# Substitutions in a minibinder against a bacterial NIPSNAP family protein

The target was a NIPSNAP family protein from bacteria.

Target sequence: MVRCRAAQHAARQRESPPGGEHTMIYELRIYDAEPGKLSGLNRRFNDHTMNLFARYGIKVVGFWENVDSEDGQLIYICEFADQDAMDVAWDAFRADPDWQAAKAASERDGELVANITSIVMTTTPYAPDQ

Starting binder sequence: QLSPEEERRARLRRALLRIVRELIEAGEPETAEHLYRGGEIALALAEERAREQGDPDEPPPDD

Every structure and binding outcome here is a computed prediction, not a measurement.

## 1. A42H

A42H seemed to hurt predicted binding severely. In the starting design, A42 on the binder's second helix rested against target D91. With histidine there, the candidate could not be placed reliably on the target, suggesting that the ring needed more room than this spot offered. Alanine was kept.

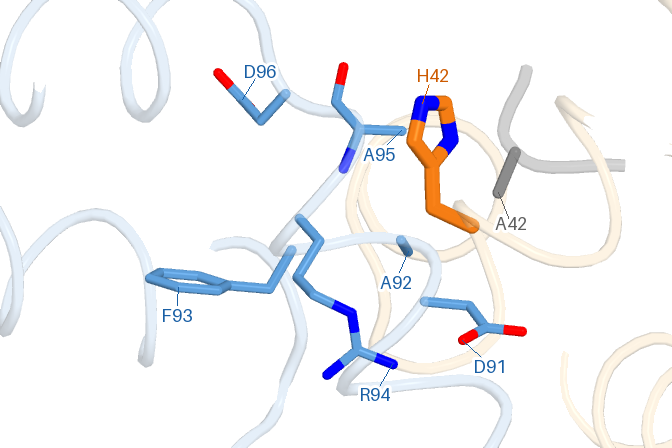
A42H laid onto the earlier pose, with the old side chain gray, the new one orange and target residues D91 through D96 blue. These views use one predicted model apiece and draw its polar contacts as dashes; the text counts only contacts that most of the models share.

## 2. I19V

For I19V, the predicted change in binding was a large increase. Both side chains, on the binder's first helix, touched target A85, but the pose shifted and binder L35 lost its contact with target V88. Valine is one carbon smaller and may have let the helix settle more comfortably, although the contacts alone did not explain the gain. This candidate became the running best.

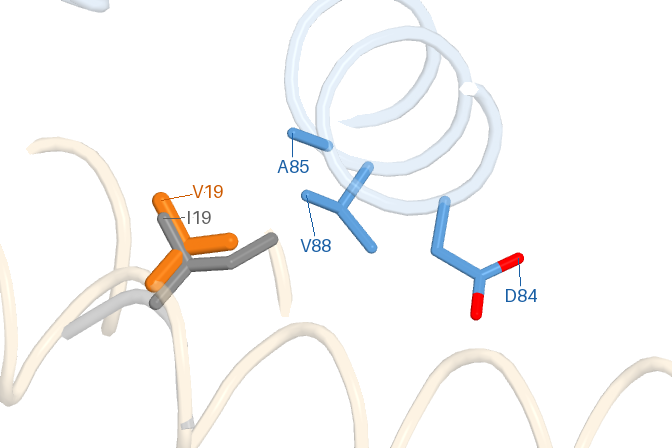
I19V beside target D84, A85 and V88.

## 3. G38M

G38M was expected to weaken binding greatly. G38, on the binder's second helix, had only grazed target Y56, A92 and A95, and methionine left the candidate without a dependable pose. Light contact at a glycine does not guarantee that a longer side chain will be accommodated. Glycine stayed.

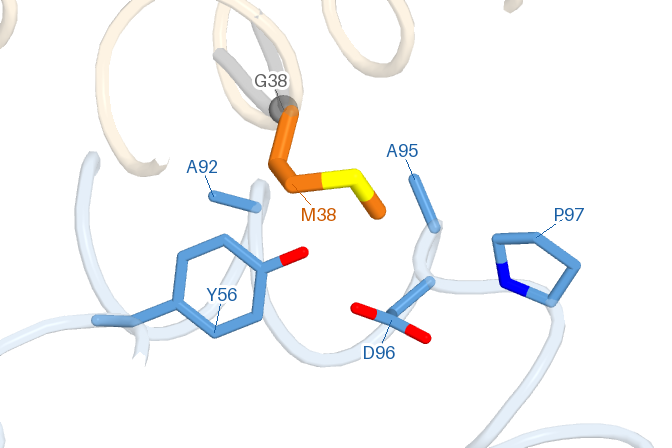
G38M overlaid on the earlier pose, near target Y56, A92, A95, D96 and P97.

## 4. R11N+A15Y+I41F

As a result of R11N+A15Y+I41F, much predicted affinity was lost. On the binder's first helix, R11 had formed salt bridges with target D84 and D87, and A15 had sat against D84. On the second, I41 had brushed target A95. No trustworthy pose remained. Lost charge pairing or crowding by the new aromatic rings could have been responsible, and none of the substitutions was kept.

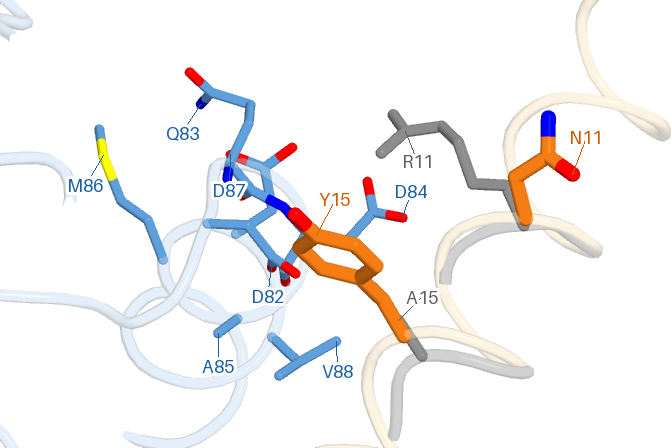
R11N and A15Y on the earlier pose, alongside target D82 through V88.

## 5. V19L+G38R+D63P

In terms of predicted binding, V19L+G38R+D63P was a long step backward from the running best. Binder V19 had touched target A85, binder G38 had skimmed the target surface, and D63, at the end of the binder's tail, had no stable partner. The candidate had no convincing pose, so the contacts could not single out a cause. It was set aside.

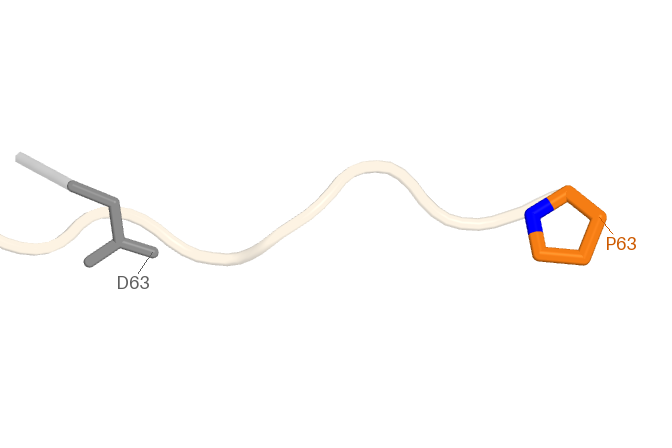
D63P overlaid on the earlier pose, with no target residue close enough to draw.

## 6. D63P

D63P alone seemed to help predicted binding. Where aspartate had held no lasting contact, proline nestled among target T49, F53, W90, F93 and W99, and its backbone hydrogen-bonded to target R44. Neighboring binder D62 gained a salt bridge with target R29.

Proline's compact, nonpolar ring probably suited this aromatic pocket better than a charged side chain, which is costly to remove from water. D63P joined I19V in the running best. The previous candidate's loss therefore appeared to involve V19L, G38R or both.

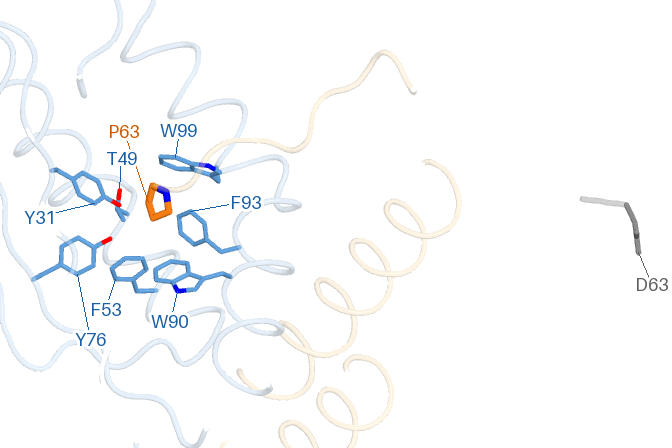
D63P among target Y31, T49, F53, Y76, W90, F93 and W99, with the old binder laid onto the new pose.

## 7. R11K+A42S+D62E

For R11K+A42S+D62E, the computed change in binding was a decrease. Binder K11 did not maintain arginine's salt bridges to target D84 and D87, and binder E62 lost aspartate's bridges to target R29 and R94. Binder P63 also lost its hydrogen bond to target R44.

New contacts, including a hydrogen bond from binder S42 to target D91, apparently did not compensate. Every charge was conserved, which suggested that side-chain shape and reach mattered too, though no substitution was isolated. The running best stood.

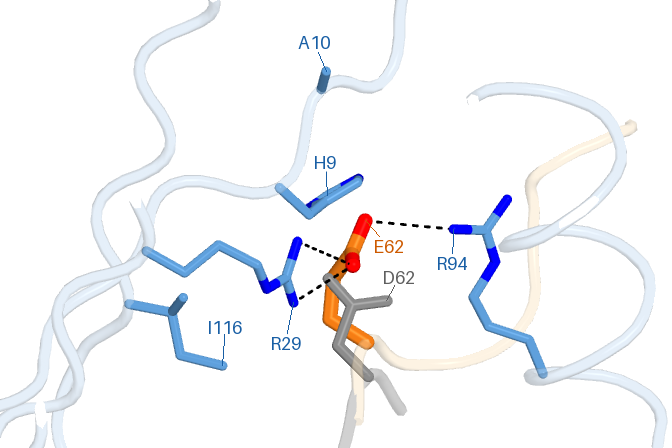
D62E with nearby target residues, including R29, R94 and I116.

## 8. G38R

G38R was expected to weaken binding sharply. Glycine's faint contacts with target Y56, A92 and A95 gave way to a complex with no reliable arrangement. As with methionine, a long side chain seemed hard to accommodate in the binder as it then stood, and the candidate was dropped.

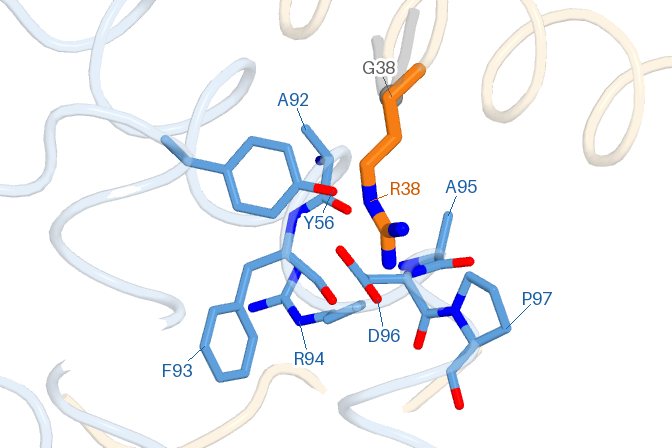
G38R placed on the earlier pose, near target Y56 and A92 through P97.

## 9. I24R+Y36R+G38R

As a result of I24R+Y36R+G38R, predicted affinity was gained. Binder R38 now lay across target Y56, A92, A95, D96 and P97, a patch that glycine had hardly reached. Arginine's long chain can cover nonpolar surface while its charged tip stays in water.

Binder positions 24, on the first helix, and 36, on the second, had no persistent target contact before or after. Yet G38R alone had fared badly, so one or both of these substitutions made the difference, perhaps by altering helix packing or overall charge. The contacts did not reveal how. All three were carried forward.

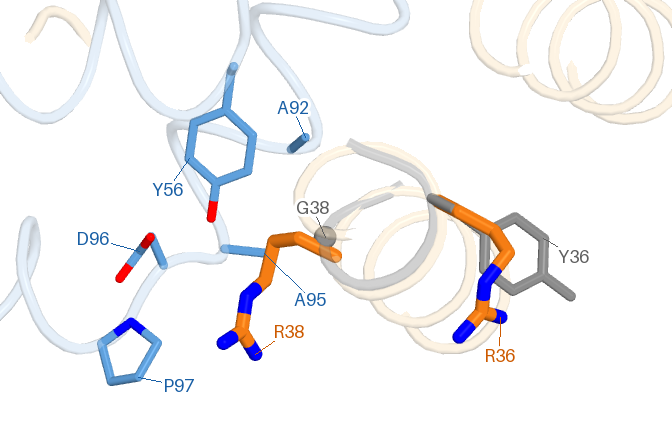
G38R and Y36R, with target Y56, A92, A95, D96 and P97.

## 10. R38F

In terms of modelled binding, R38F was a major setback from the running best. Phenylalanine still met target Y56, A92, D96 and P97 but lost A95, while binder R11 regained a salt bridge with target D87. These modest changes did not account for so large a drop, though arginine's flexibility or its charge near target D96 may have mattered. R38 was retained.

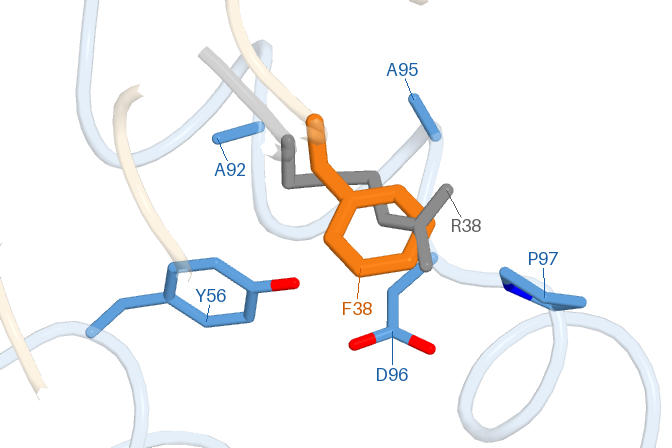
R38F beside target Y56, A92, A95, D96 and P97.

## 11. L17K

L17K seemed not to matter for predicted binding. Neither leucine nor lysine at this position on the binder's first helix engaged the target consistently, which probably explained the tolerance. A new contact between binder P60 and target R94 brought no clear benefit, and leucine stayed.

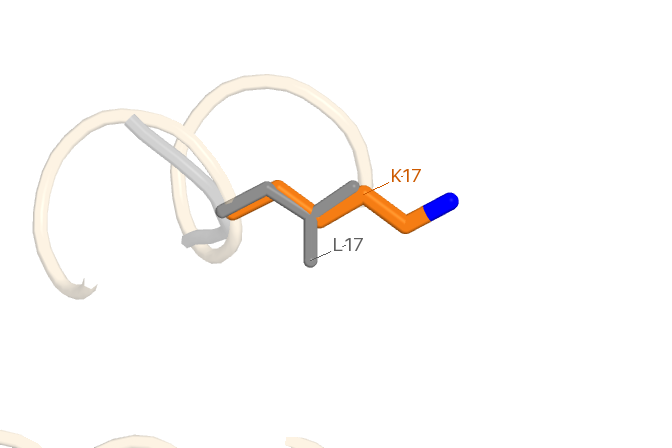
L17K, with no target residue near enough to show.

## 12. L16E+E52A+P63D

For L16E+E52A+P63D, the predicted change in binding was a steep decrease. Binder D63 gave up proline's aromatic contacts and the hydrogen bond to target R44. E16, on the binder's first helix, still touched target V88, but set a charge against a nonpolar side chain. Binder position 52 remained out of steady contact.

The pose shifted, and binder R38 slipped off target D96 and P97. Either new acidic residue could plausibly have contributed, and the candidate was not kept.

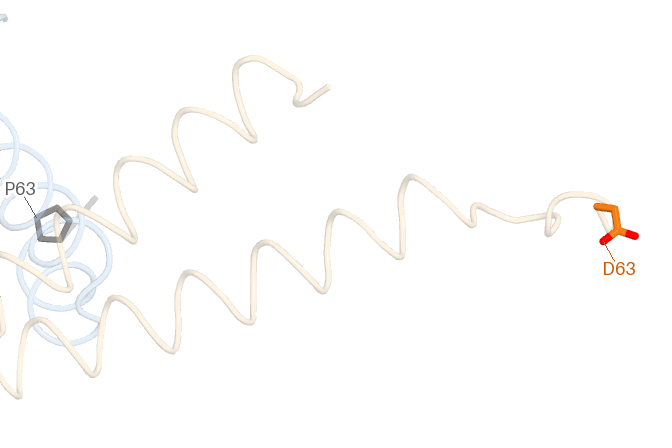
P63D with the old binder laid onto the new pose and no target residue within drawing range.

## 13. R38A

R38A was expected to weaken binding substantially. Trimming binder R38 to a methyl group removed the side chain that had stretched from target Y56 to P97, and no credible pose was found. Together with R38F, this suggested that neither a small residue nor aromatic bulk could stand in for arginine in this background, so it stayed.

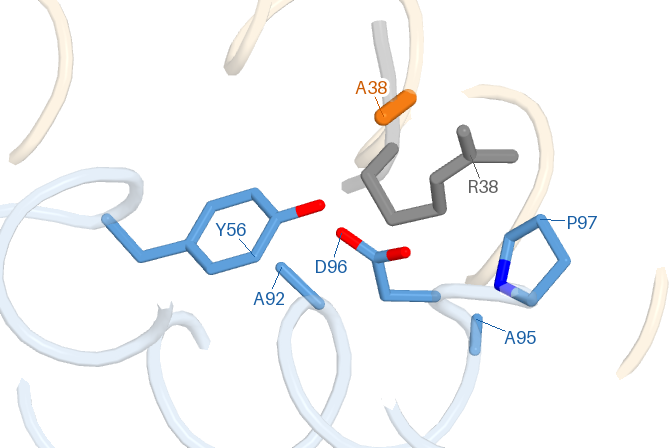
R38A on the earlier pose, near target Y56, A92, A95, D96 and P97.

## 14. E58Q

As a result of E58Q, predicted affinity was neither appreciably gained nor lost. This residue in the binder's tail had no regular target partner in either form, so its charge appeared dispensable. Binder P60 again picked up contact with target R94, and the running best was unchanged.

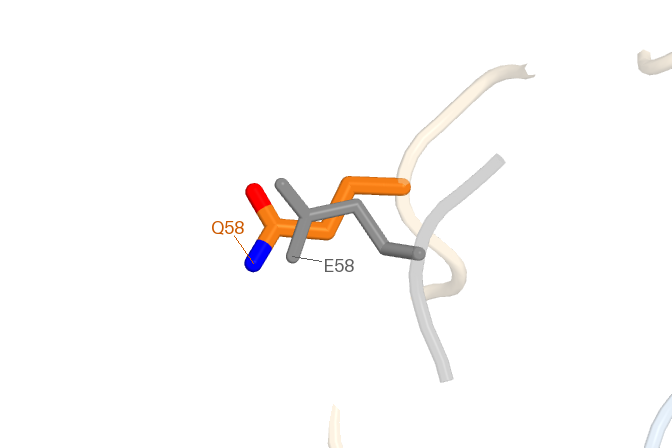
E58Q with the old binder laid onto the new pose and no target residue close enough to include.

## 15. E58W+P60Y+P63L

In terms of predicted binding, E58W+P60Y+P63L fell far behind the running best. In the binder's tail, E58 had made no sustained contact, P60 had lightly touched target R94, and P63 had occupied the aromatic pocket. The candidate's placement became uncertain. Replacing two prolines may have loosened the tail, or the larger side chains may have fitted poorly. None was adopted.

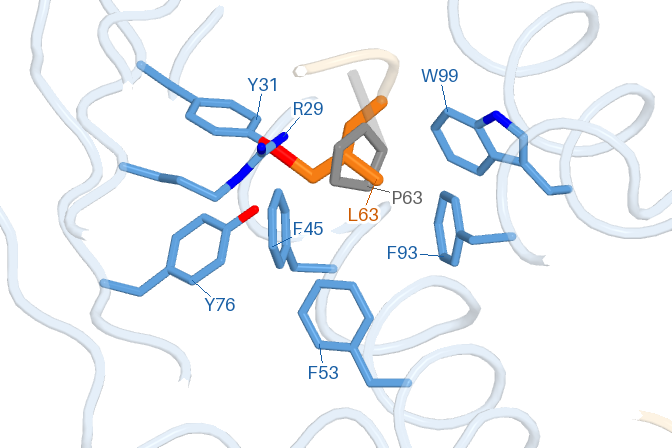
P63L with target R29, Y31, F45, F53, Y76, F93 and W99.

## 16. T31R

T31R seemed to hurt modelled binding badly. Threonine, on the binder's second helix, had leaned against target Y56, whereas arginine hydrogen-bonded to the backbone of target A54. Binder R11 also regained its salt bridge with target D87. The compact fit against the tyrosine was probably worth more than these polar contacts, and T31 was kept.

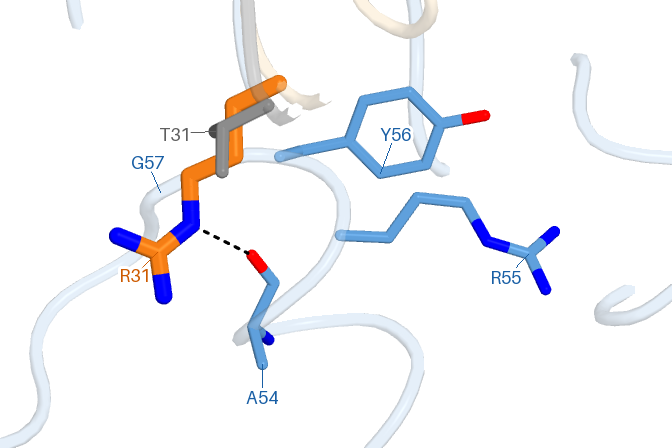
T31R beside target A54, R55, Y56 and G57.

## 17. R18E

For R18E, the computed change in binding was a large decrease. R18, on the binder's first helix, had formed a salt bridge with target D82, and reversing its charge left no well-defined pose. Glutamate was likely repelled by target D82 and nearby D84. Arginine remained.

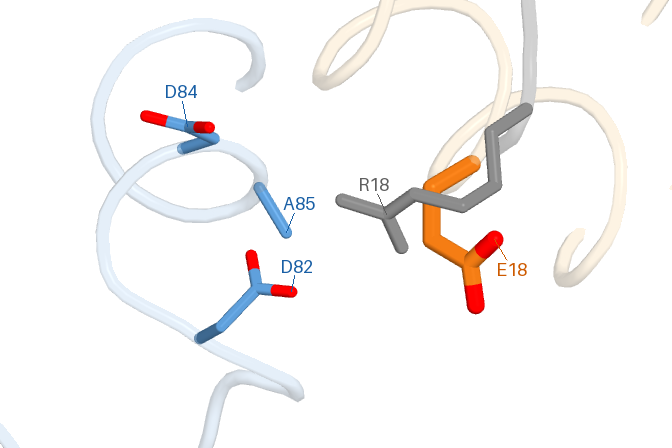
R18E overlaid on the earlier pose, near target D82, D84 and A85.

## 18. A15R+D62I+P63M

A15R+D62I+P63M was expected to weaken binding greatly. Binder A15 had sat against target D84, binder D62 had paired with target R29 and touched target I116, and binder P63 had rested in the pocket. No secure pose emerged. Crowding on the helix, the missing salt bridge and a more flexible tail were all possible causes. The running best held.

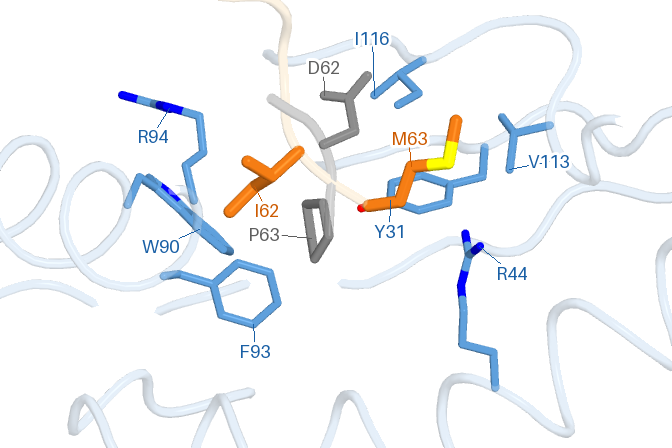
D62I and P63M with target residues including Y31, R44, W90, F93 and I116.

## 19. R8H+A15L+P63M

As a result of R8H+A15L+P63M, a great deal of predicted affinity was lost. R8, on the binder's first helix, had made only glancing contact with target D87 and D91. The candidate could not be positioned with confidence and was discarded. Like the previous one, it enlarged binder A15 beside target D84 and replaced the pocket proline, making those changes the likelier, though unseparated, causes.

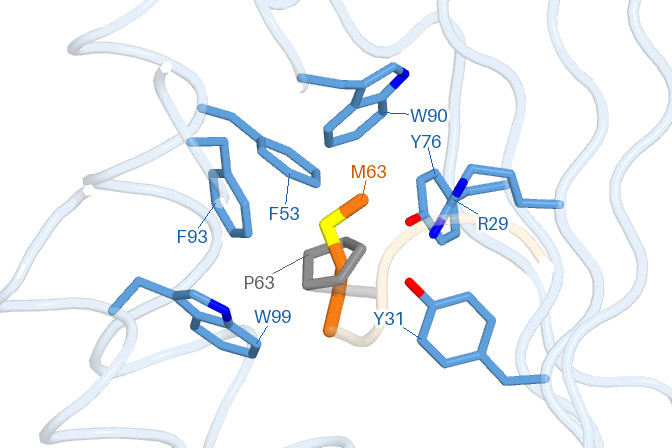
P63M with target R29, Y31, F53, Y76, W90, F93 and W99.

## The overall best design

The overall best was candidate 9, which carried I19V+I24R+Y36R+G38R+D63P. Its interface was modelled with confidence, and it was predicted to bind far better than the starting design.

Final binder sequence: QLSPEEERRARLRRALLRVVRELREAGEPETAEHLRRRGEIALALAEERAREQGDPDEPPPDP

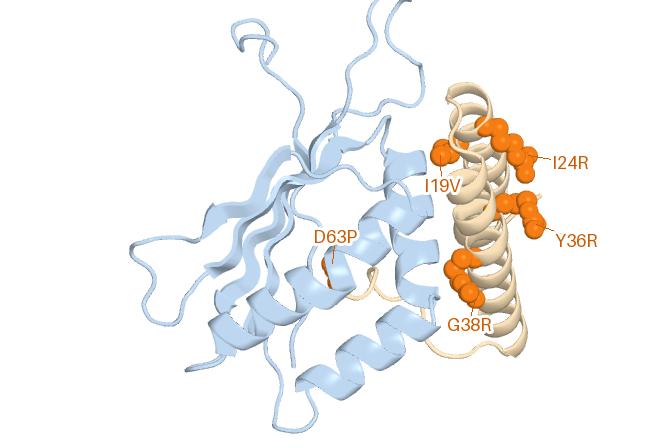
The whole final complex, with the target pale blue, the binder pale orange and side chains that differ from the start as orange spheres.

## What this target wants from a binder

On the binder's first helix, the predictions favored arginines at 11 and 18, facing target D84 and D82, and nonpolar L12, A15, L16 and V19 along the target helix from D84 to V88. Valine did much better than isoleucine at 19, and a negative charge at 18 was strongly disfavored. Larger residues at 15 always fared badly, although they were tried only alongside other substitutions.

On the second helix, the predictions favored compact T31 against target Y56 and small A42 against target D91, with binder H34 and L35 adding contact. Arginine at 38 covered the patch around target A92 and P97, but helped only when I24R+Y36R accompanied it. Arginine at 31, histidine at 42, and methionine, phenylalanine or alanine at 38 were choices to avoid in the backgrounds tested.

In the tail, the predictions favored binder D62 paired with target R29, and a terminal proline among target F53, W90, F93 and W99. Aspartate at 63 left that pocket unused, and candidates with leucine or methionine there, among other changes, did poorly. Overall, the modelled target preferred positive charge opposite its acidic helix, compact side chains where the helices met, and a rigid nonpolar ring in its aromatic pocket.